The target was the sulfur carrier protein ThiS from Eubacteriales.

Target sequence: MINVNGVPQEGCEGLSLSAVLTKLGYAESRIAVELNGQIIPRRKHLEQGVSDGDHLEVVTFVGGG

Starting nanobody, numbered sequentially rather than by an antibody scheme: EVQLLESGGGEVQPGGSLRLSCAASGFTFSDYEMSWYRQAPGKQREWVSVITDEGLPAYAESVKGRFTISRDNAKNTLYLQMSSLRAEDTAVYYCAKLPQSAKEKGNYWGQGTLVTVKP

This is the structural model for those sequences.
Amino acid sequence: MINVNGVPQEGCEGLSLSAVLTKLGYAESRIAVELNGQIIPRRKHLEQGVSDGDHLEVVTFVGGG
Amino acid sequence: EVQLLESGGGEVQPGGSLRLSCAASGFTFSDYEMSWYRQAPGKQREWVSVITDEGLPAYAESVKGRFTISRDNAKNTLYLQMSSLRAEDTAVYYCAKLPQSAKEKGNYWGQGTLVTVKP
Repeated sequence: MINVNGVPQEGCEGLSLSAVLTKLGYAESRIAVELNGQIIPRRKHLEQGVSDGDHLEVVTFVGGG
Repeated sequence: EVQLLESGGGEVQPGGSLRLSCAASGFTFSDYEMSWYRQAPGKQREWVSVITDEGLPAYAESVKGRFTISRDNAKNTLYLQMSSLRAEDTAVYYCAKLPQSAKEKGNYWGQGTLVTVKP
């Protein structure tokens, strides 16, 4: 189980960060992600794995791109 | 070699403003997402703000509405405009170059600039 924005989430372990964000309904182009205190750049989302006990903070970019 | 040189730190009263700058060299600045972090005495470094290579910003909840990140790709400079400063904003502020390629494993950090908000 991981924590996303303070909310426990099941079924995310072993997925890439990109897959987790898709599962939870986030539009990756509109968000920044902090994993365990470290911002993960969008180009790294596909290679970044998510493990049991991980803490994610998902934050919306300001403005339109 | 990559260099990140922060400046603009100093002492300020609560409610005051400061503008931090980070002069970057040794890499193609416009290709990288850039970020500000801070570390208060006795605490772990924490994320403050990030800006994409395209210029889209995001902020930690604690600074949203008070801080503005921006970049000038022509000058290879990252900025943080800080307003409505509070005592809890006292920290060393670090500029960070985020990893982009598969060969890059972590952030590259500047040396930091101290911001002190007097109580």

Nothing was measured in a laboratory; every structure and every outcome was a computed prediction.

The first trial changed the binder's glycine 106 to alanine, in CDR3, and left the prediction essentially level. Neither version had a reliable placement on the target, so the added methyl group could not be tied to any contact. The starting design remained the running best.

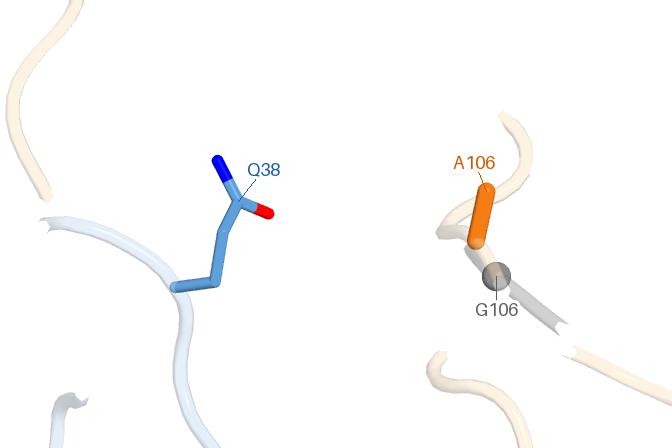
Glycine 106 to alanine near target Gln38, with the old side chain gray, the new one orange and target residues blue. Only one of the repeated predictions is pictured each time, with dashes for its possible hydrogen bonds; a bond that most other predictions lack is treated as absent in the text.

The second trial combined glutamate 33 to aspartate in CDR1 with glutamine 100 to glutamate in CDR3, and came out behind in the prediction. The pair shortened one acidic side chain and added another. With the binding mode still uncertain, no contact explained the decline.

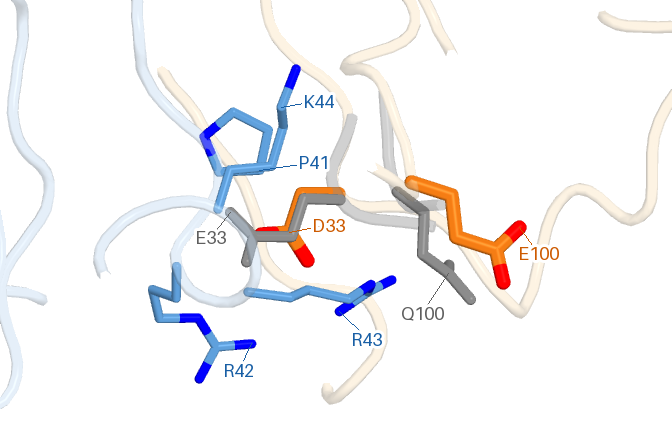
Glutamate 33 to aspartate and glutamine 100 to glutamate, with target Pro41, Arg42, Arg43 and Lys44.

Glutamate 33 to tryptophan, the third trial, was computed to be favorable. The nanobody now took a defined position, with Trp33 against the target's Pro41, Arg42 and Phe61. A broad indole can cover proline and phenyl rings and the aliphatic stem of arginine, which probably suited this patch better than a small carboxylate did. This variant became the running best.

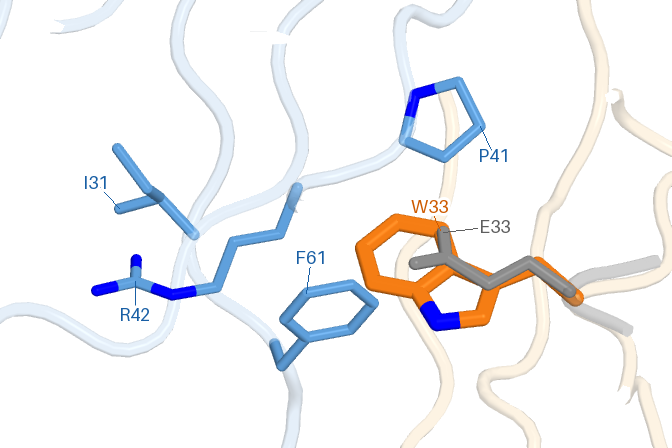
Glutamate 33 to tryptophan, with target Ile31, Pro41, Arg42 and Phe61.

With glutamine 100 to arginine in the fourth trial, the modelled interface improved. Gln100 had only grazed target Arg43 and Lys44, whereas Arg100 lay against Arg43 despite their shared positive charge. Binder Pro99 also gained contact with target Pro41, and binder Asn107 a hydrogen bond to target Gln38. These gains apparently outweighed the repulsion, and Arg100 was carried forward with Trp33.

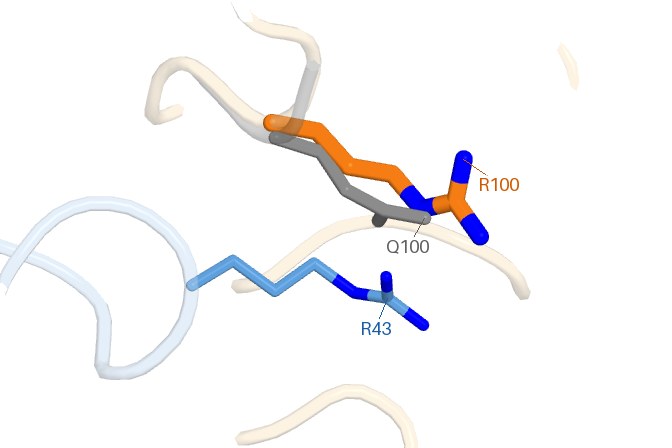
Glutamine 100 to arginine, beside target Arg43.

The fifth trial made two CDR2 replacements, valine 50 to tyrosine and tyrosine 59 to asparagine, and the variant was predicted to bind much more weakly. Val50 had lightly touched target Ala32, Ile39 and Phe61, while Tyr59 had rested on target Val62. No dependable placement remained. Crowding at 50 or lost packing at 59 could have been responsible.

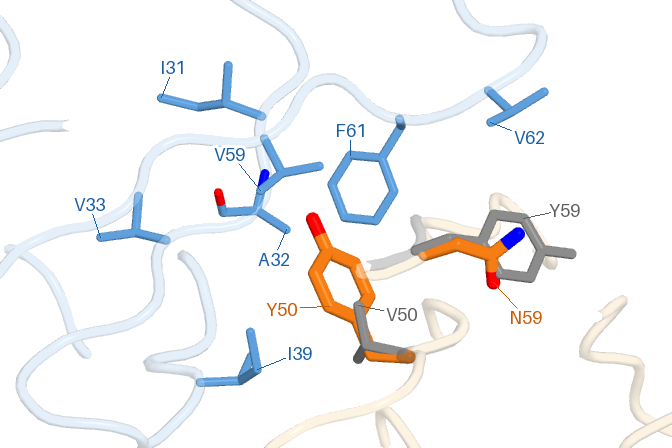
Valine 50 to tyrosine and tyrosine 59 to asparagine, overlaid on the earlier pose near target Ala32, Ile39, Phe61 and Val62.

Leucine 98 to tryptophan and asparagine 107 to leucine, paired in the sixth trial, were expected to hurt greatly. In CDR3, Leu98 had fitted against target Ile39 and Pro41, and Asn107 had hydrogen-bonded to target Gln38. The variant had no settled binding mode. Tryptophan may have been too bulky, and a leucine side chain cannot hydrogen-bond, but the effects were not separated.

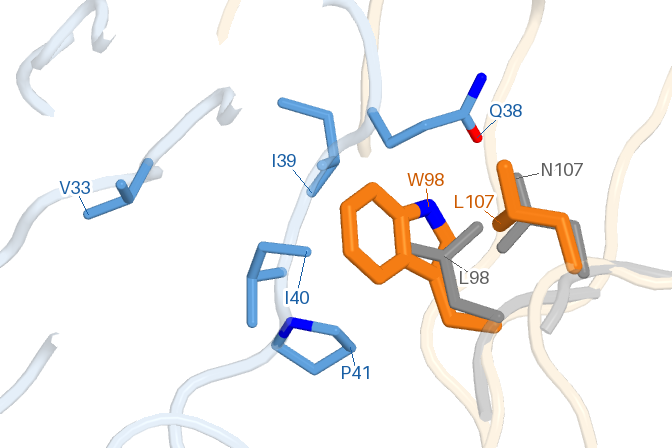
Leucine 98 to tryptophan and asparagine 107 to leucine, overlaid on the earlier pose near target Gln38, Ile39 and Pro41.

In the seventh trial, tyrosine 59 to leucine with asparagine 107 to histidine came out far behind in the prediction. The original residues had engaged target Val62 and Gln38, respectively; afterward the complex was poorly defined. Leucine remained hydrophobic and histidine could still hydrogen-bond, which suggested that shape mattered at one or both sites.

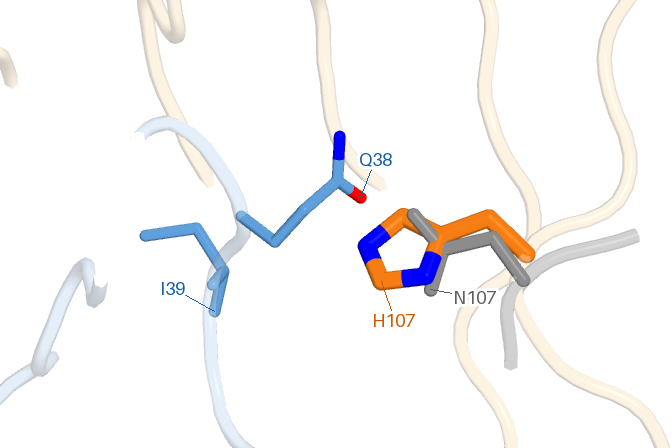
Asparagine 107 to histidine, with target Gln38 and Ile39.

The eighth trial, glycine 55 to leucine, was computed to be strongly unfavorable. Gly55 had made no consistent contact with the target, so lost contacts at this position did not explain why the placement became uncertain. Glycine permits unusual backbone angles, and CDR2 may have relied on that freedom in this particular sequence.

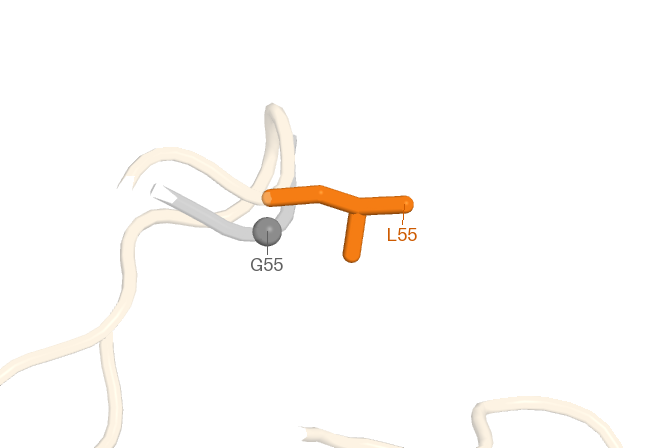
Glycine 55 to leucine, with no target residue near enough to draw.

When the ninth trial returned tryptophan 33 to glutamate, the modelled interface deteriorated sharply. The packing against target Pro41, Arg42 and Phe61 disappeared along with any clear binding mode. Although glutamate might have seemed a natural partner for the arginine, this patch appeared to reward nonpolar coverage more than opposite charge.

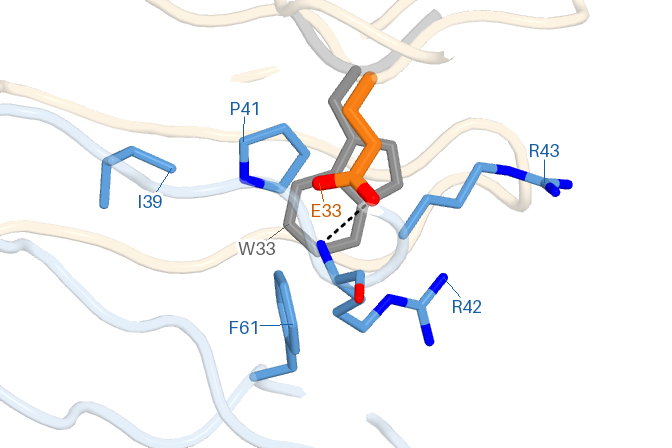
Tryptophan 33 to glutamate, with target Ile39, Pro41, Arg42, Arg43 and Phe61.

The tenth trial joined tyrosine 59 to isoleucine with alanine 102 to tyrosine, and predicted binding was far weaker. Tyr59 had covered target Val62, and Ala102 had just brushed target Lys44 and Glu47. The variant could not be placed reliably, perhaps because it lost a useful ring at 59 or gained an awkward one at 102.

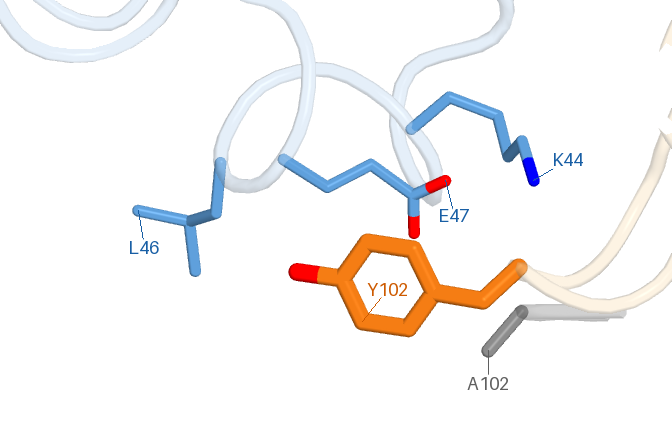
Alanine 102 to tyrosine, overlaid on the earlier pose near target Lys44, Leu46 and Glu47.

Tyrosine 59 to glutamate, alone in the eleventh trial, was expected to hurt. The nanobody kept a defined position, but Glu59 gave up the packing on target Val62 and only skimmed target Val59. Binder Pro99 also lost its contact with target Pro41. A charged group was probably a poor substitute for an aromatic ring beside these valines.

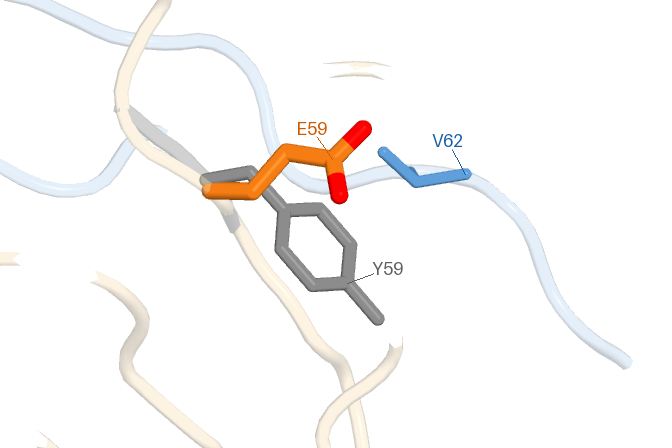
Tyrosine 59 to glutamate, beside target Val62.

The twelfth trial, tyrosine 59 to phenylalanine with glutamate 104 to methionine, fell far behind in the prediction. Tyr59 had met target Val62, and the backbone of Glu104 had hydrogen-bonded to target Lys44. Both ring and backbone were retained, so those contacts did not readily explain the loss of a clear placement. The missing hydroxyl or negative charge may have mattered.

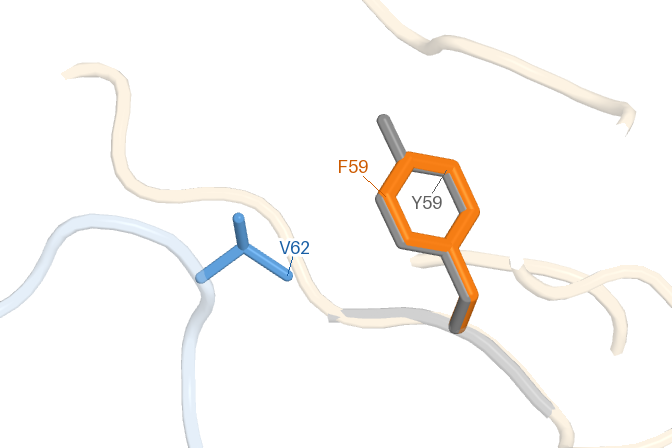
Tyrosine 59 to phenylalanine, overlaid on the earlier pose beside target Val62.

In the thirteenth trial, asparagine 107 to valine was computed to be highly unfavorable. Valine's branched, nonpolar side chain could not reproduce the hydrogen bond to target Gln38, and the binding mode became uncertain. This single replacement suggested that the small amide was important in its own right.

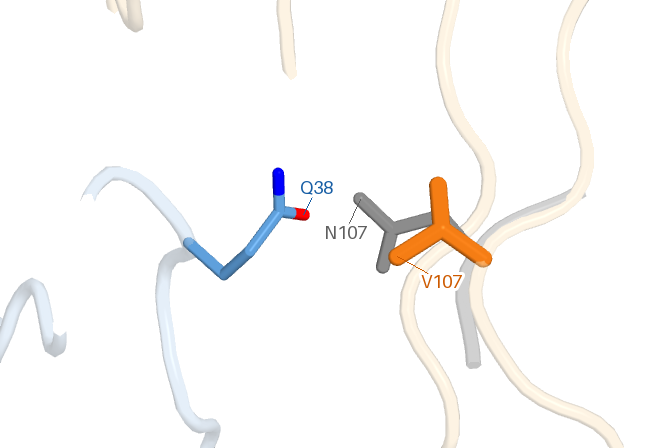
Asparagine 107 to valine, overlaid on the earlier pose beside target Gln38.

Leucine 56 to glycine, the fourteenth trial, made the modelled interface deteriorate severely. Leu56 had leaned on target Phe61, and without it no convincing complex emerged. Removing the side chain probably sacrificed hydrophobic contact and may also have loosened CDR2.

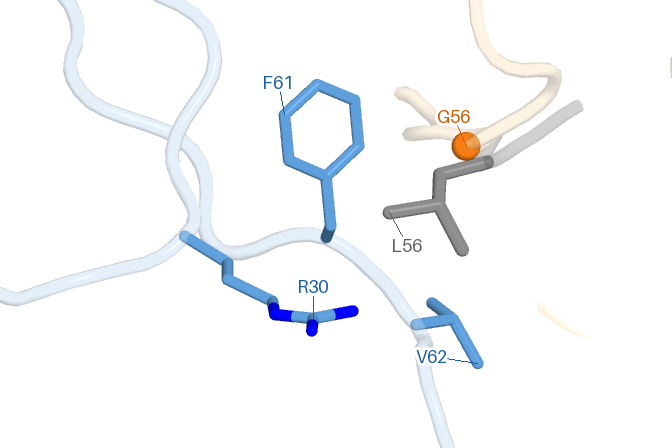
Leucine 56 to glycine, with target Arg30, Phe61 and Val62.

The fifteenth trial changed leucine 56 to isoleucine, giving a variant predicted to bind much more weakly. The contact with target Phe61 again gave way to an uncertain placement. Isoleucine matches leucine in size but branches closer to the backbone, so the site seemed to need a particular shape as well as hydrophobicity.

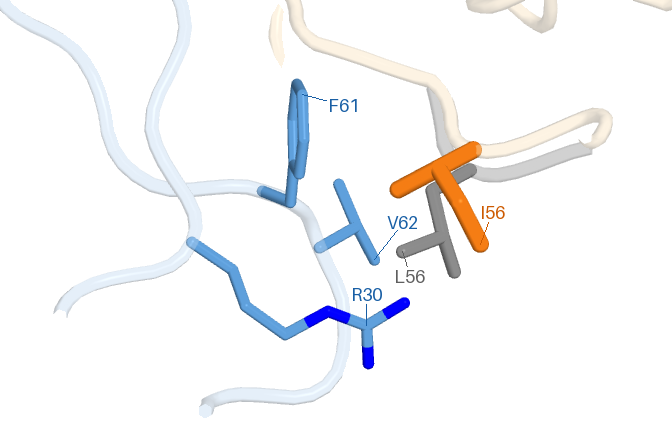
Leucine 56 to isoleucine, with target Arg30, Phe61 and Val62.

Proline 99 to glutamine and glutamate 104 to glycine, in the sixteenth trial, were expected to hurt badly. Pro99 had nestled against target Pro41 and Lys44, and the Glu104 backbone had bonded to that same lysine. Either replacement could have made CDR3 more flexible, a possible reason why the variant found no definite position.

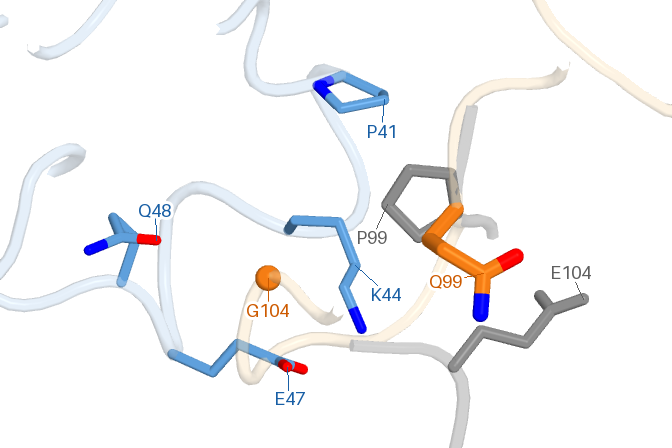
Proline 99 to glutamine and glutamate 104 to glycine, overlaid on the earlier pose near target Pro41, Lys44, Glu47 and Gln48.

The seventeenth trial combined proline 57 to alanine with alanine 102 to proline, and came out ahead in the prediction. Ala57 kept the main-chain hydrogen bond with target Val62 but lost proline's packing there, while binder Ala58 gained contact with target Val59. Pro102, like alanine, only brushed target Lys44 and Glu47. A relaxed CDR2 or a stiffer CDR3 may have helped, and both replacements entered the running best.

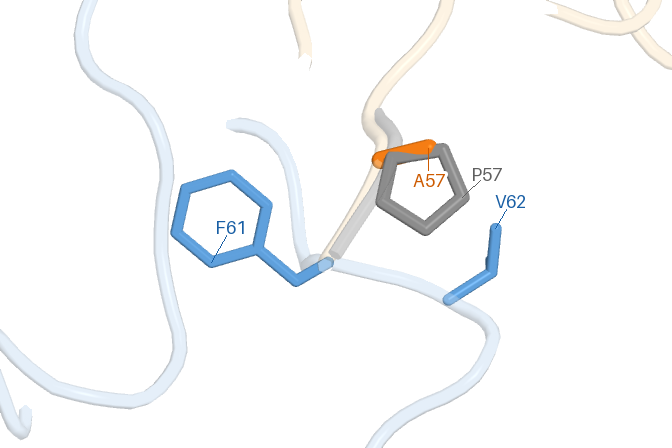
Proline 57 to alanine, with target Phe61 and Val62.

With glycine 55 to leucine and lysine 103 to serine, the variant in the eighteenth trial was predicted to bind more tightly. Leu55 reached target Gly65, where glycine had made no lasting contact, and binder Trp33 extended its packing to target Ile39. Neither residue at 103 engaged the target steadily. Leu55 had been strongly unfavorable in the eighth trial, so its effect probably depended on nearby Ala57, on Pro102 or on Ser103. Both replacements were kept.

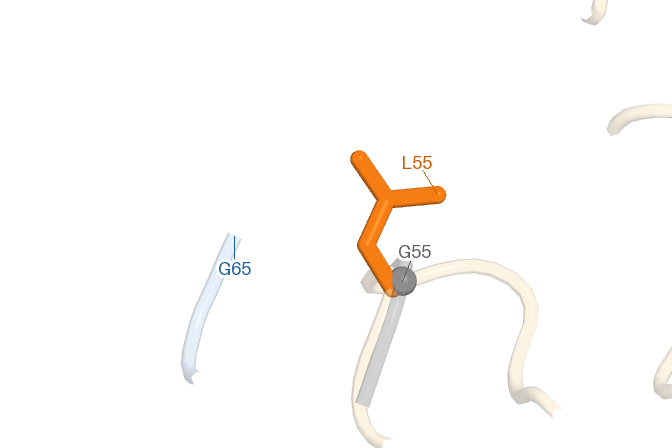
Glycine 55 to leucine, beside target Gly65.

The nineteenth trial, leucine 56 to phenylalanine with glutamate 104 to glutamine, was computed to be very unfavorable. Leu56 had lain against target Phe61 and Gly64, and the Glu104 backbone had bonded to target Lys44; the variant lacked a trustworthy placement. The larger ring may not have fitted, or the lost charge may have mattered near the lysine.

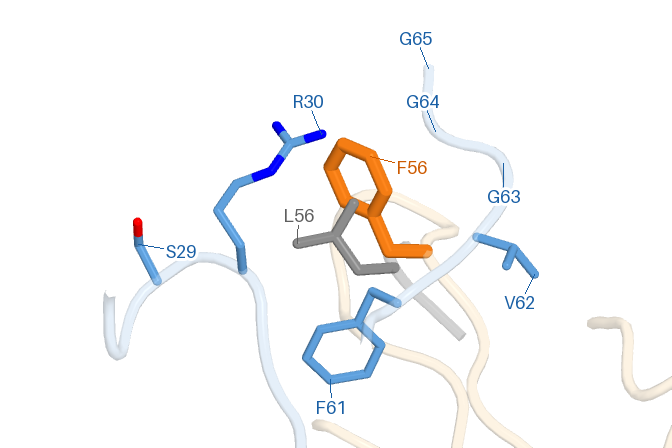
Leucine 56 to phenylalanine, with target Ser29, Arg30 and Phe61 through Gly65.

The overall best was the design from the eighteenth trial, which carried Trp33, Leu55, Ala57, Arg100, Pro102 and Ser103 and came out far ahead of the start in the prediction.

Final sequence: EVQLLESGGGEVQPGGSLRLSCAASGFTFSDYWMSWYRQAPGKQREWVSVITDELLAAYAESVKGRFTISRDNAKNTLYLQMSSLRAEDTAVYYCAKLPRSPSEKGNYWGQGTLVTVKP

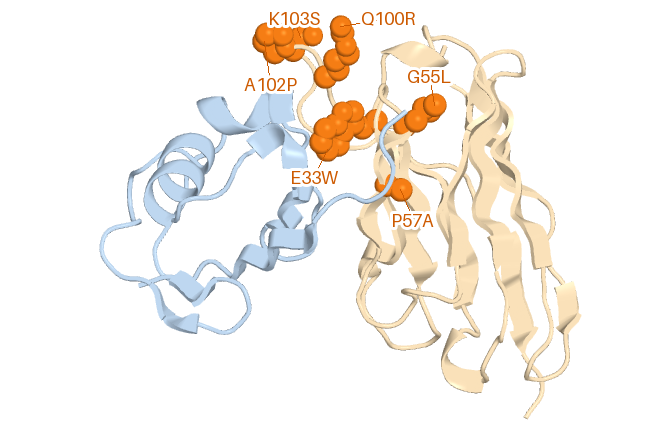
The final complex, with the target pale blue, the binder pale orange and side chains that differ from the start as orange spheres.

The predictions favored a binder that covered the target's nonpolar surface at Ile39, Pro41, Val59, Phe61 and Val62. The best-supported preferences in the binder were a large aromatic at 33 and leucine at 56, both meeting target Phe61, and tyrosine at 59 against target Val62. Binder Trp47, Val50, Thr52, Ala58, Leu98 and Pro99 completed this packing, although none was varied alone.

Around that core, the predictions favored a small amide at binder position 107 for target Gln38, and arginine at 100 against target Arg43 despite the like charge. Hydrogen bonds involving backbone atoms tied binder Tyr37 to target Ile39, binder Ala57 to target Val62, and binder Ser101 and Glu104 to target Lys44. Leucine at 55 was favored only in the company of Ala57, Pro102 and Ser103.

The predictions argued against glutamate at binder positions 33 or 59, glycine or even isoleucine at 56, and valine at 107. Bulky aromatics at 50, 56, 98 or 102 and the loss of Pro99 or Glu104 also looked best avoided, though that evidence came only from paired replacements.